Student: The target is a bacterial CXXX repeat peptide modification system protein: MKREKVGVVTKEEGEEILKLYERKLALKEILPSLNSGLLSDEQKNELYEKVLLDTGRTNSAFQLWWDKKSSKYNWKFVENGQWTIDFDTNEIFLVTN

The starting binder is a nanobody: EVQLVESGGGLVQPGGSLRLSCTASGMTGEIYAMGWYRQAPGNQRELAATILENGDTIYADSVKGRFTISRDKNTVYLQMNSLKPEDTAVYYCHLFAWYRGGNVKEYWGQGTQVTVSS

Co-folded model of the target and the binder:
């Protein structure tokens, strides 16, 4: 696996995607809490639906961030590569096999 | 540490009203859901009402049309109208909060007694 720095985003841009990433993780943790036995089947289904919709919106916003920033900064791209971000430095890396 | 402070419980006649409030003090995360569970003697704790961060609400069928949940910042309110003996329970404030790092925490109040009796 090769990792090449191809860019950097602003502190504000990095905070945007970090918040989206953290929200993705949080929503994933909420789902098992709904099986605690404190909810009726109907309440559980309703809350699952709302959490799943929230997850979908968060995933879409996460993908949109990548689409917008890659268009804004025009980072180096290769087929079968993917971009990653270092949340501490806001550096963008191209990762290839 | 987050603490949930409940108030508003008490003894009321059938058909009466009560308003519960709960404030989350010490919040350093964000509220995902905040609301009320209730537990009658000999029963499991069950959801009565909750309000999500976007304002969406979920009610137990047994309280729909009689209870209204609302939230102002870190305080949640439960307006309980047309109370019935079946509403007698300890009402526990409940909070789903999420934090930096993607962690989720669940918090419970100590409970406030609601008694509906002739």
């Amino acid at each position: 696996m090769k990792r090449e720095k191809v860019g950097v985003v602003t502190k504000e841009e990095g905070e945007e995607i970090l918040k989206l990433y953290e929200r993705k993780l949080a929503l994933k943790e909420i789902l098992p809490s709904l099986n605690s036995g404190l909810l009726s089947d109907e309440q559980k289904n309703e809350l699952y639906e709302k959490v799943l919709l929230d997850t979908g919106r968060t995933n879409s916003a996460f993908q949109l961030w990548w689409d917008k920033k890659s268009s804004k900064y025009n980072w180096k791209f290769v087929e079968n590569g993917q971009w990653t971000i270092d949340f501490d430095t806001n550096e963008i890396f191209l990762v290839t096999n | 540490e987050v603490q949930l402070v409940e108030s508003g419980g008490g003894l009321v006649q059938p058909g009466g009203s009560l308003r519960l409030s709960c404030t989350a003090s010490g919040m350093t995360g964000e509220i995902y859901a905040m609301g009320w569970y209730r537990q009658a003697p000999g029963n499991q704790r069950e959801l009565a009402a909750t309000i999500l961060e976007n304002g969406d609400t979920i009610y137990a069928d047994s309280v729909k049309g009689r209870f209204t949940i609302s939230r102002d910042k870190n305080t949640v309110y439960l307006q309980m109208n047309s109370l019935k003996p079946e509403d007698t329970a300890v009402y526990y404030c409940h909070l789903f909060a999420w934090y930096r790092g993607g962690n989720v925490k669940e918090y419970w109040g100590q409970g406030t007694q609601v008694t509906v009796s002739s």

Where do they meet?

Tutor: On a mostly helical target surface, where hydrophobic L27, I30, L47 and V51 lie among charged E22, R23, K50 and D54, beside a loop carrying L38 and L39. Numbering is sequential along each chain, without an antibody scheme. However plausible, all structures and binding effects here are computed, not measured.

Student: I'll name binder replacements, followed by the target residues touched beforehand. Each design builds on the incumbent, the best so far. What about E53→K in CDR2? E53 forms a salt bridge with R23 but sits near negative D54.

Tutor: It is expected to hurt, so the start remains the incumbent. Lysine puts a positive charge beside target R23, and repulsion is the likely cost.

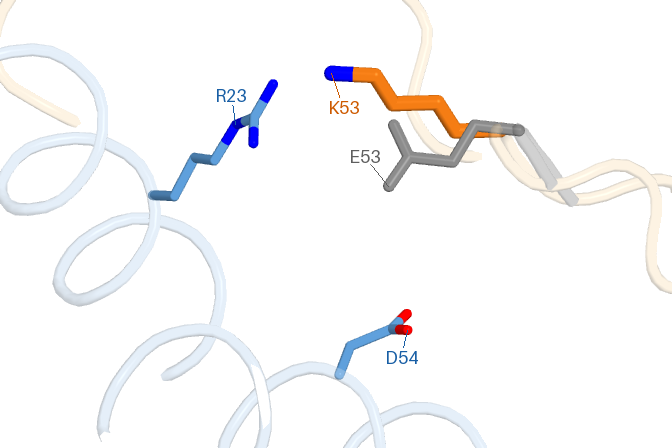
E53→K near target R23 and D54, with the old side chain gray, the new one orange and target residues blue. Each close-up shows one of several predicted models, with close polar atoms joined by dashes; some don't hold up in repeat predictions, and the text doesn't count them.

Student: And I58→F + F96→L + V104→G? CDR2's I58 touches E46, L47 and K50; in CDR3, F96 touches S33, and V104 covers A26, E29 and I30.

Tutor: The calculation disfavors it. F58 keeps the same partners, but L96 only grazes the target and G104 retains just a backbone hydrogen bond. Thinner CDR3 packing may be responsible.

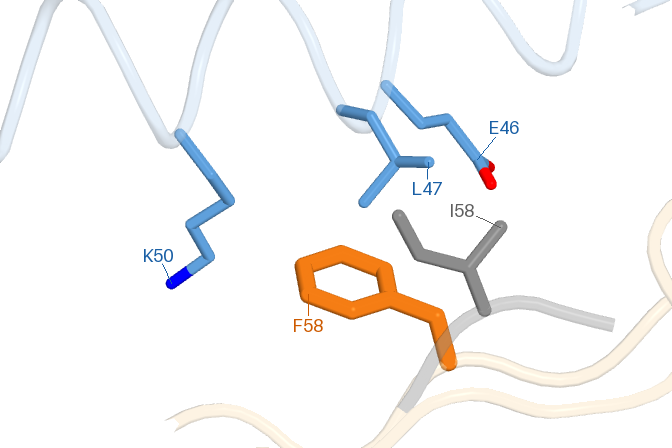
I58→F with target E46, L47 and K50.

Student: What of A33→L in CDR1, where alanine has no steady contact?

Tutor: It is predicted to bind better and becomes the incumbent. Leucine reaches target L47, probably filling a hydrophobic gap, while the binder's framework Q44 and R45 settle against target L38.

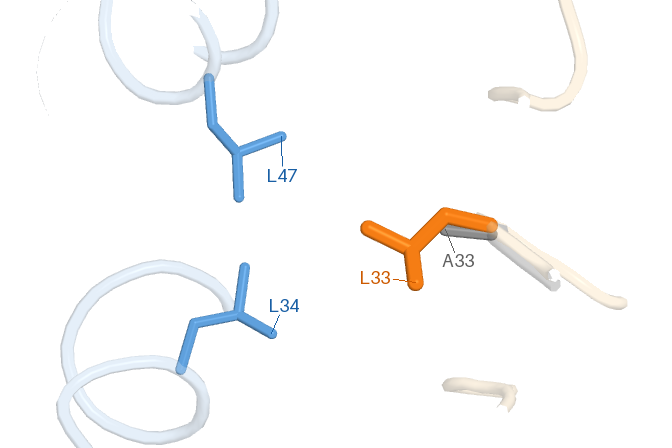
A33→L with target L34 and L47.

Student: And K105→Q in CDR3, where lysine has no lasting partner?

Tutor: Predicted binding is essentially unchanged, so the incumbent stays. Glutamine doesn't engage the target either.

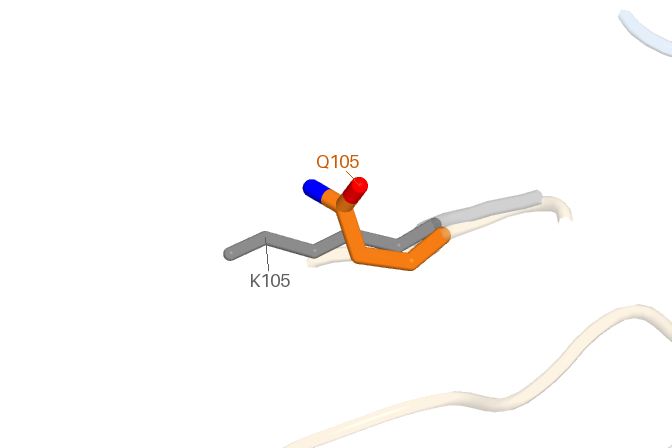
K105→Q, with no target residue close enough to draw.

Student: How about M34→F + L52→I + N54→D? CDR1's M34 makes no steady contact; in CDR2, L52 rests on L47 and K50, and N54 brushes R57.

Tutor: This is favored by the calculation, and all three carry forward. F34 stays off the target, I52 keeps K50, and the binder's new D54 forms a salt bridge with target K50. That pairing plausibly helps, though no replacement is isolated.

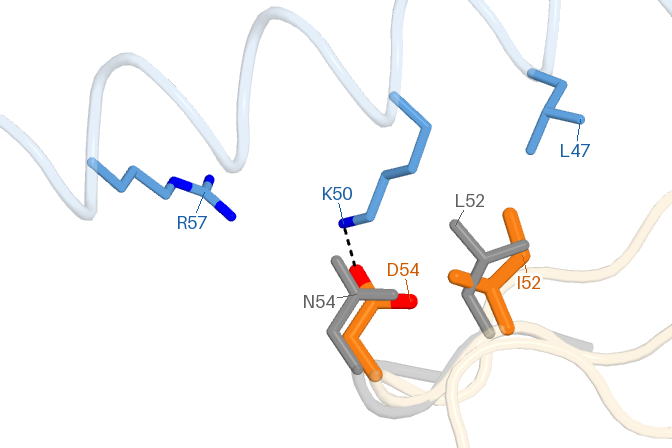
L52→I + N54→D with target L47, K50 and R57.

Student: What about Y32→F in CDR1? Tyrosine lies against L27, I30, V51 and D54, hydrogen-bonding to that aspartate.

Tutor: It is predicted to bind worse. Phenylalanine keeps only target I30 and V51, and binder D54 loses its salt bridge. The hydroxyl seems to anchor the ring across this hydrophobic patch.

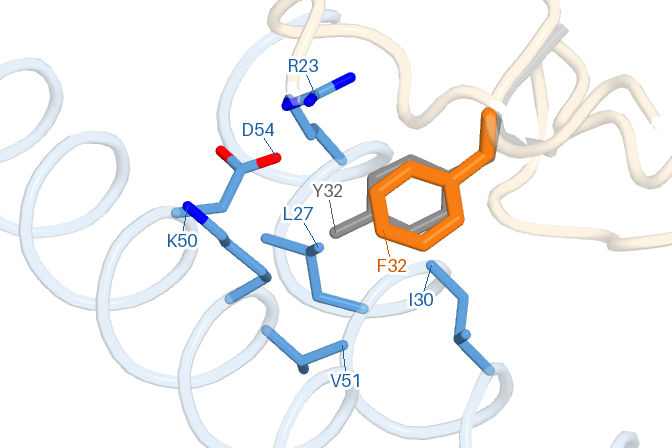
Y32→F with target L27, I30, V51 and D54.

Student: And E53→G, at the glutamate between target R23 and D54?

Tutor: The prediction is about level, and the incumbent stands. Glycine has no steady contact, so the salt bridge appears dispensable, perhaps because repulsion from target D54 disappears with it.

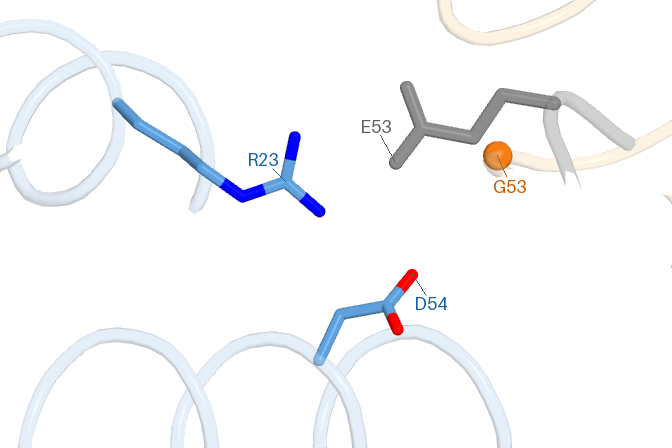
E53→G with target R23 and D54.

Student: What of L33→V + E53→V + Y59→E? L33 touches L34 and L47, E53 pairs with R23, and CDR2's Y59 skims Q43.

Tutor: It is expected to hurt badly. Both valines make only glancing contact, E59 makes none, and binder L47 loses backbone hydrogen bonds to target L38 and Q43. Shorter reach at position 33 may contribute.

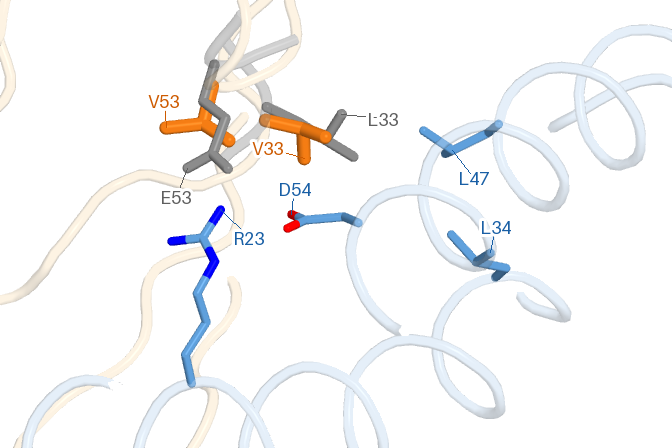
L33→V + E53→V with target R23, L34, L47 and D54.

Student: And Y32→S, at the tyrosine spanning target L27, I30, V51 and D54?

Tutor: The calculation strongly disfavors it. Serine scarcely reaches target I30. Since phenylalanine costs less, the ring itself probably matters as well as the hydroxyl.

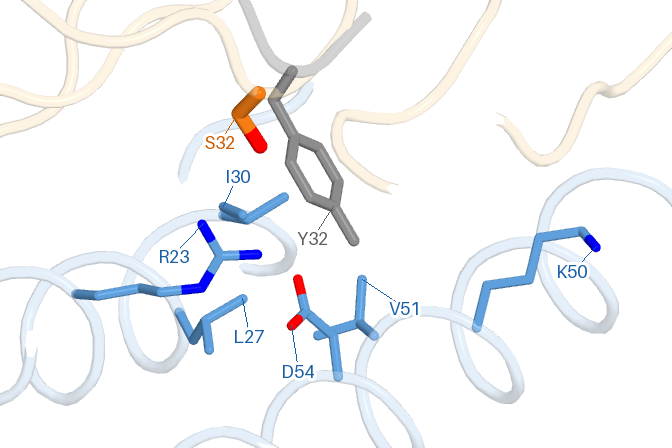
Y32→S with target L27, I30, V51 and D54.

Student: What about Y32→E + G101→S? Besides that tyrosine, it changes a CDR3 glycine whose backbone hydrogen-bonds to E22.

Tutor: It is predicted to bind far worse. No reliable bound arrangement emerges, so contacts can't explain it, though glutamate would plausibly sit poorly among hydrophobic residues beside target D54.

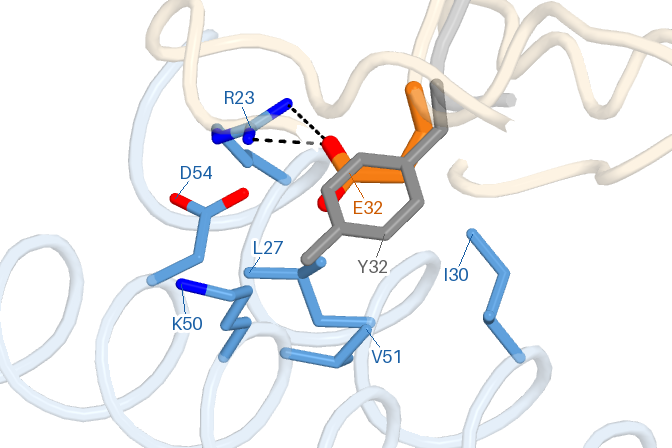
Y32→E with target L27, I30, V51 and D54.

Student: And I58→N + H94→V? I58 now lies against Q43, E46 and L47, while CDR3's H94 grazes L34.

Tutor: This is expected to hurt a great deal. N58 keeps only target L47, V94 has no steady partner, and binder L33 loses its packing. The hydrophobic contact seems to loosen, through either replacement or both.

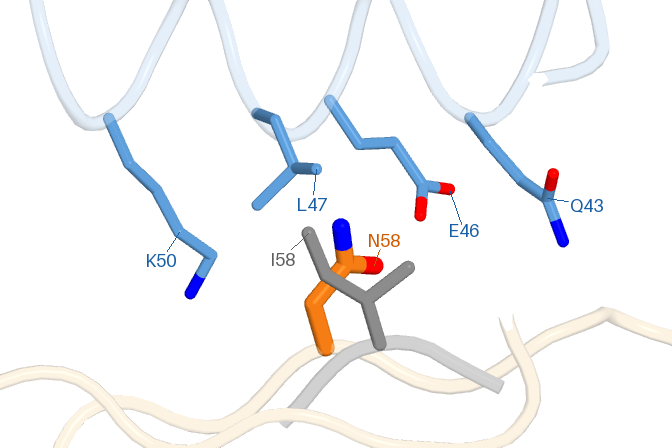
I58→N with target Q43, E46, L47 and K50.

Student: How about I58→A + F96→Y + R100→M? I58 has those same partners, F96 touches I30, S33 and L34, and CDR3's R100 pairs with E15 and E22.

Tutor: It is disfavored by the calculation. Y96 gains a hydrogen bond to target S33, but A58 keeps only target L47 and M100 forfeits both salt bridges. Those losses likely outweigh the gain.

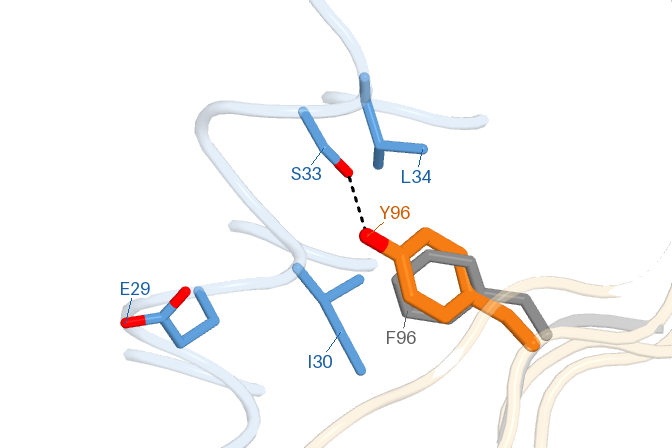
F96→Y with target E29, I30, S33 and L34.

Student: What of W98→F + K105→Q in CDR3? W98 rests on K19, R23 and A26; K105 has no steady contact.

Tutor: It is expected to help, and both join the incumbent. F98 lies on target A26, L27 and I30, a more hydrophobic patch that may suit the smaller ring. Q105 still has no partner and is neutral alone in the earlier design, so F98 is the likelier cause.

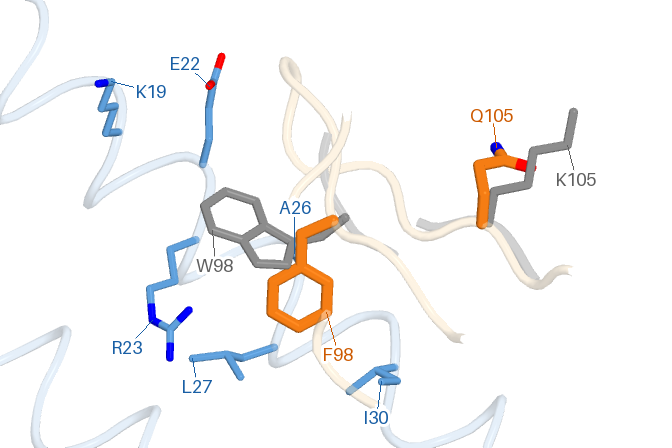
W98→F + K105→Q with target K19, R23, A26, L27 and I30.

Student: And Y32→H + F96→L + V104→T? Y32 holds its usual patch, F96 touches I30 and S33, and V104 covers A26, E29 and I30.

Tutor: It is predicted to bind much worse. The binder shifts, H32 keeps only target I30, and L96 disengages. T104 touches target A26 and hydrogen-bonds to E29. Eroding several neighboring hydrophobic contacts together probably unseats it.

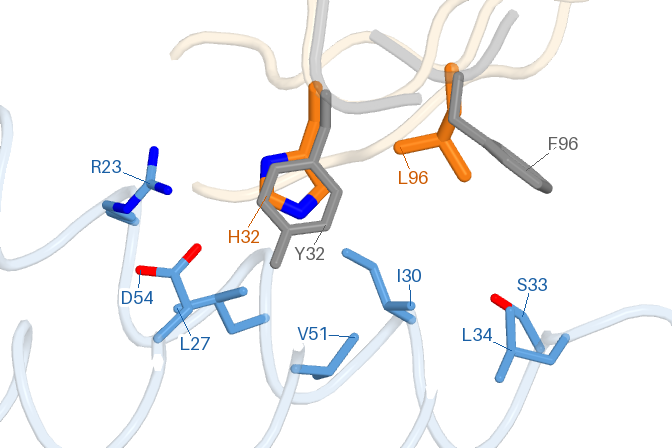
Y32→H + F96→L with target L27, I30, S33, V51 and D54.

Student: What about I58→R + F98→I + N103→R? I58 meets Q43, E46 and L47, F98 meets A26, L27 and I30, and CDR3's N103 brushes E29.

Tutor: The calculation disfavors it. R58 touches only target E46, I98 misses target L27, and R103 finds no partner. Neither arginine forms a salt bridge, so the lost packing apparently goes uncompensated.

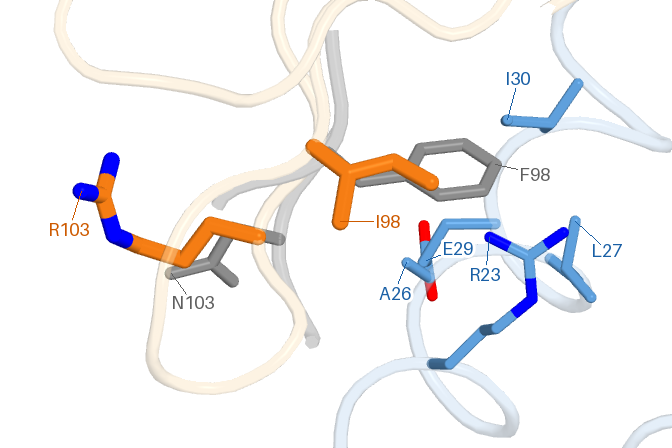
F98→I + N103→R with target A26, L27, E29 and I30.

Student: And Y59→R + F98→I + G102→F? Y59 skims Q43, F98 sits as before, and CDR3's G102 lightly touches E22, L25, A26 and E29.

Tutor: This is expected to hurt. R59 still only skims its partner, and F102 gains packing against target E22 and L25, but I98 keeps just A26. Isoleucine may cover that patch less well than a ring.

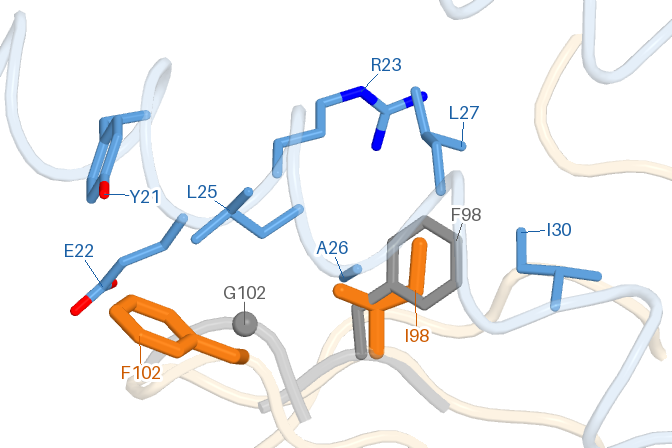
F98→I + G102→F with target E22, L25, A26, L27 and I30.

Student: How about F98→W + R100→W? F98 covers A26, L27 and I30, and R100 pairs with E15 and E22.

Tutor: It is predicted to bind worse. W98 moves to target K19, E22, R23 and A26, while W100 lies on target L18, K19 and E22 without salt bridges. Either the displaced ring or the missing charge could account for it.

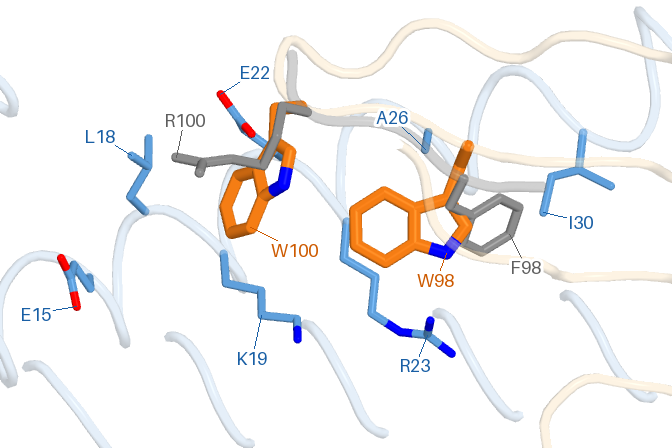
F98→W + R100→W with target E15, L18, K19, E22, R23 and A26.

Student: And I58→L, where isoleucine touches Q43, E46 and L47?

Tutor: The calculation finds little difference, so I58 stays. Leucine keeps all three partners, suggesting that a similarly sized aliphatic side chain suffices.

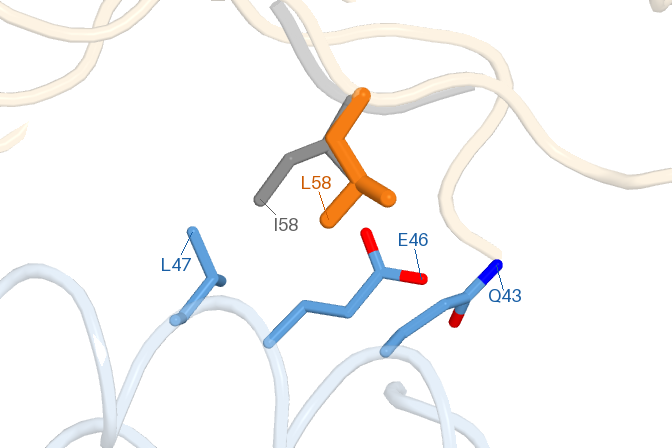
I58→L with target Q43, E46 and L47.

Student: Which design is best overall?

Tutor: The one with A33→L + M34→F + L52→I + N54→D + W98→F + K105→Q, predicted to bind far better than the start, with a confidently modelled interface: EVQLVESGGGLVQPGGSLRLSCTASGMTGEIYLFGWYRQAPGNQRELAATIIEDGDTIYADSVKGRFTISRDKNTVYLQMNSLKPEDTAVYYCHLFAFYRGGNVQEYWGQGTQVTVSS

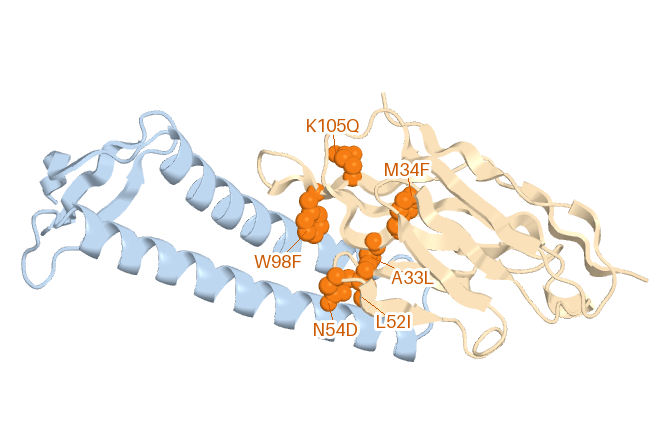
The final complex, with the target pale blue, the binder pale orange and side chains that differ from the start as orange spheres.

Student: So what does this target want from a binder?

Tutor: The predictions favor hydrophobic coverage with well-placed polar partners. The clearest preference is tyrosine at binder position 32, its ring on target L27, I30 and V51 and its hydroxyl reaching target D54. They also favor leucine at binder 33 and isoleucine or leucine at 58, both against target L47, and probably phenylalanine at 98, against target A26, L27 and I30.

With less certainty, since these change only in combinations, they favor binder F96 and V104 around target I30, binder D54 opposite target K50, and binder R100 opposite target E15 and E22. The binder's framework Y37, Q44, L47 and W108 cover the target loop, though no replacement tests them. Avoid lysine at binder 53, beside target R23, and be wary of small or polar side chains at the hydrophobic positions, even when they offer a new hydrogen bond.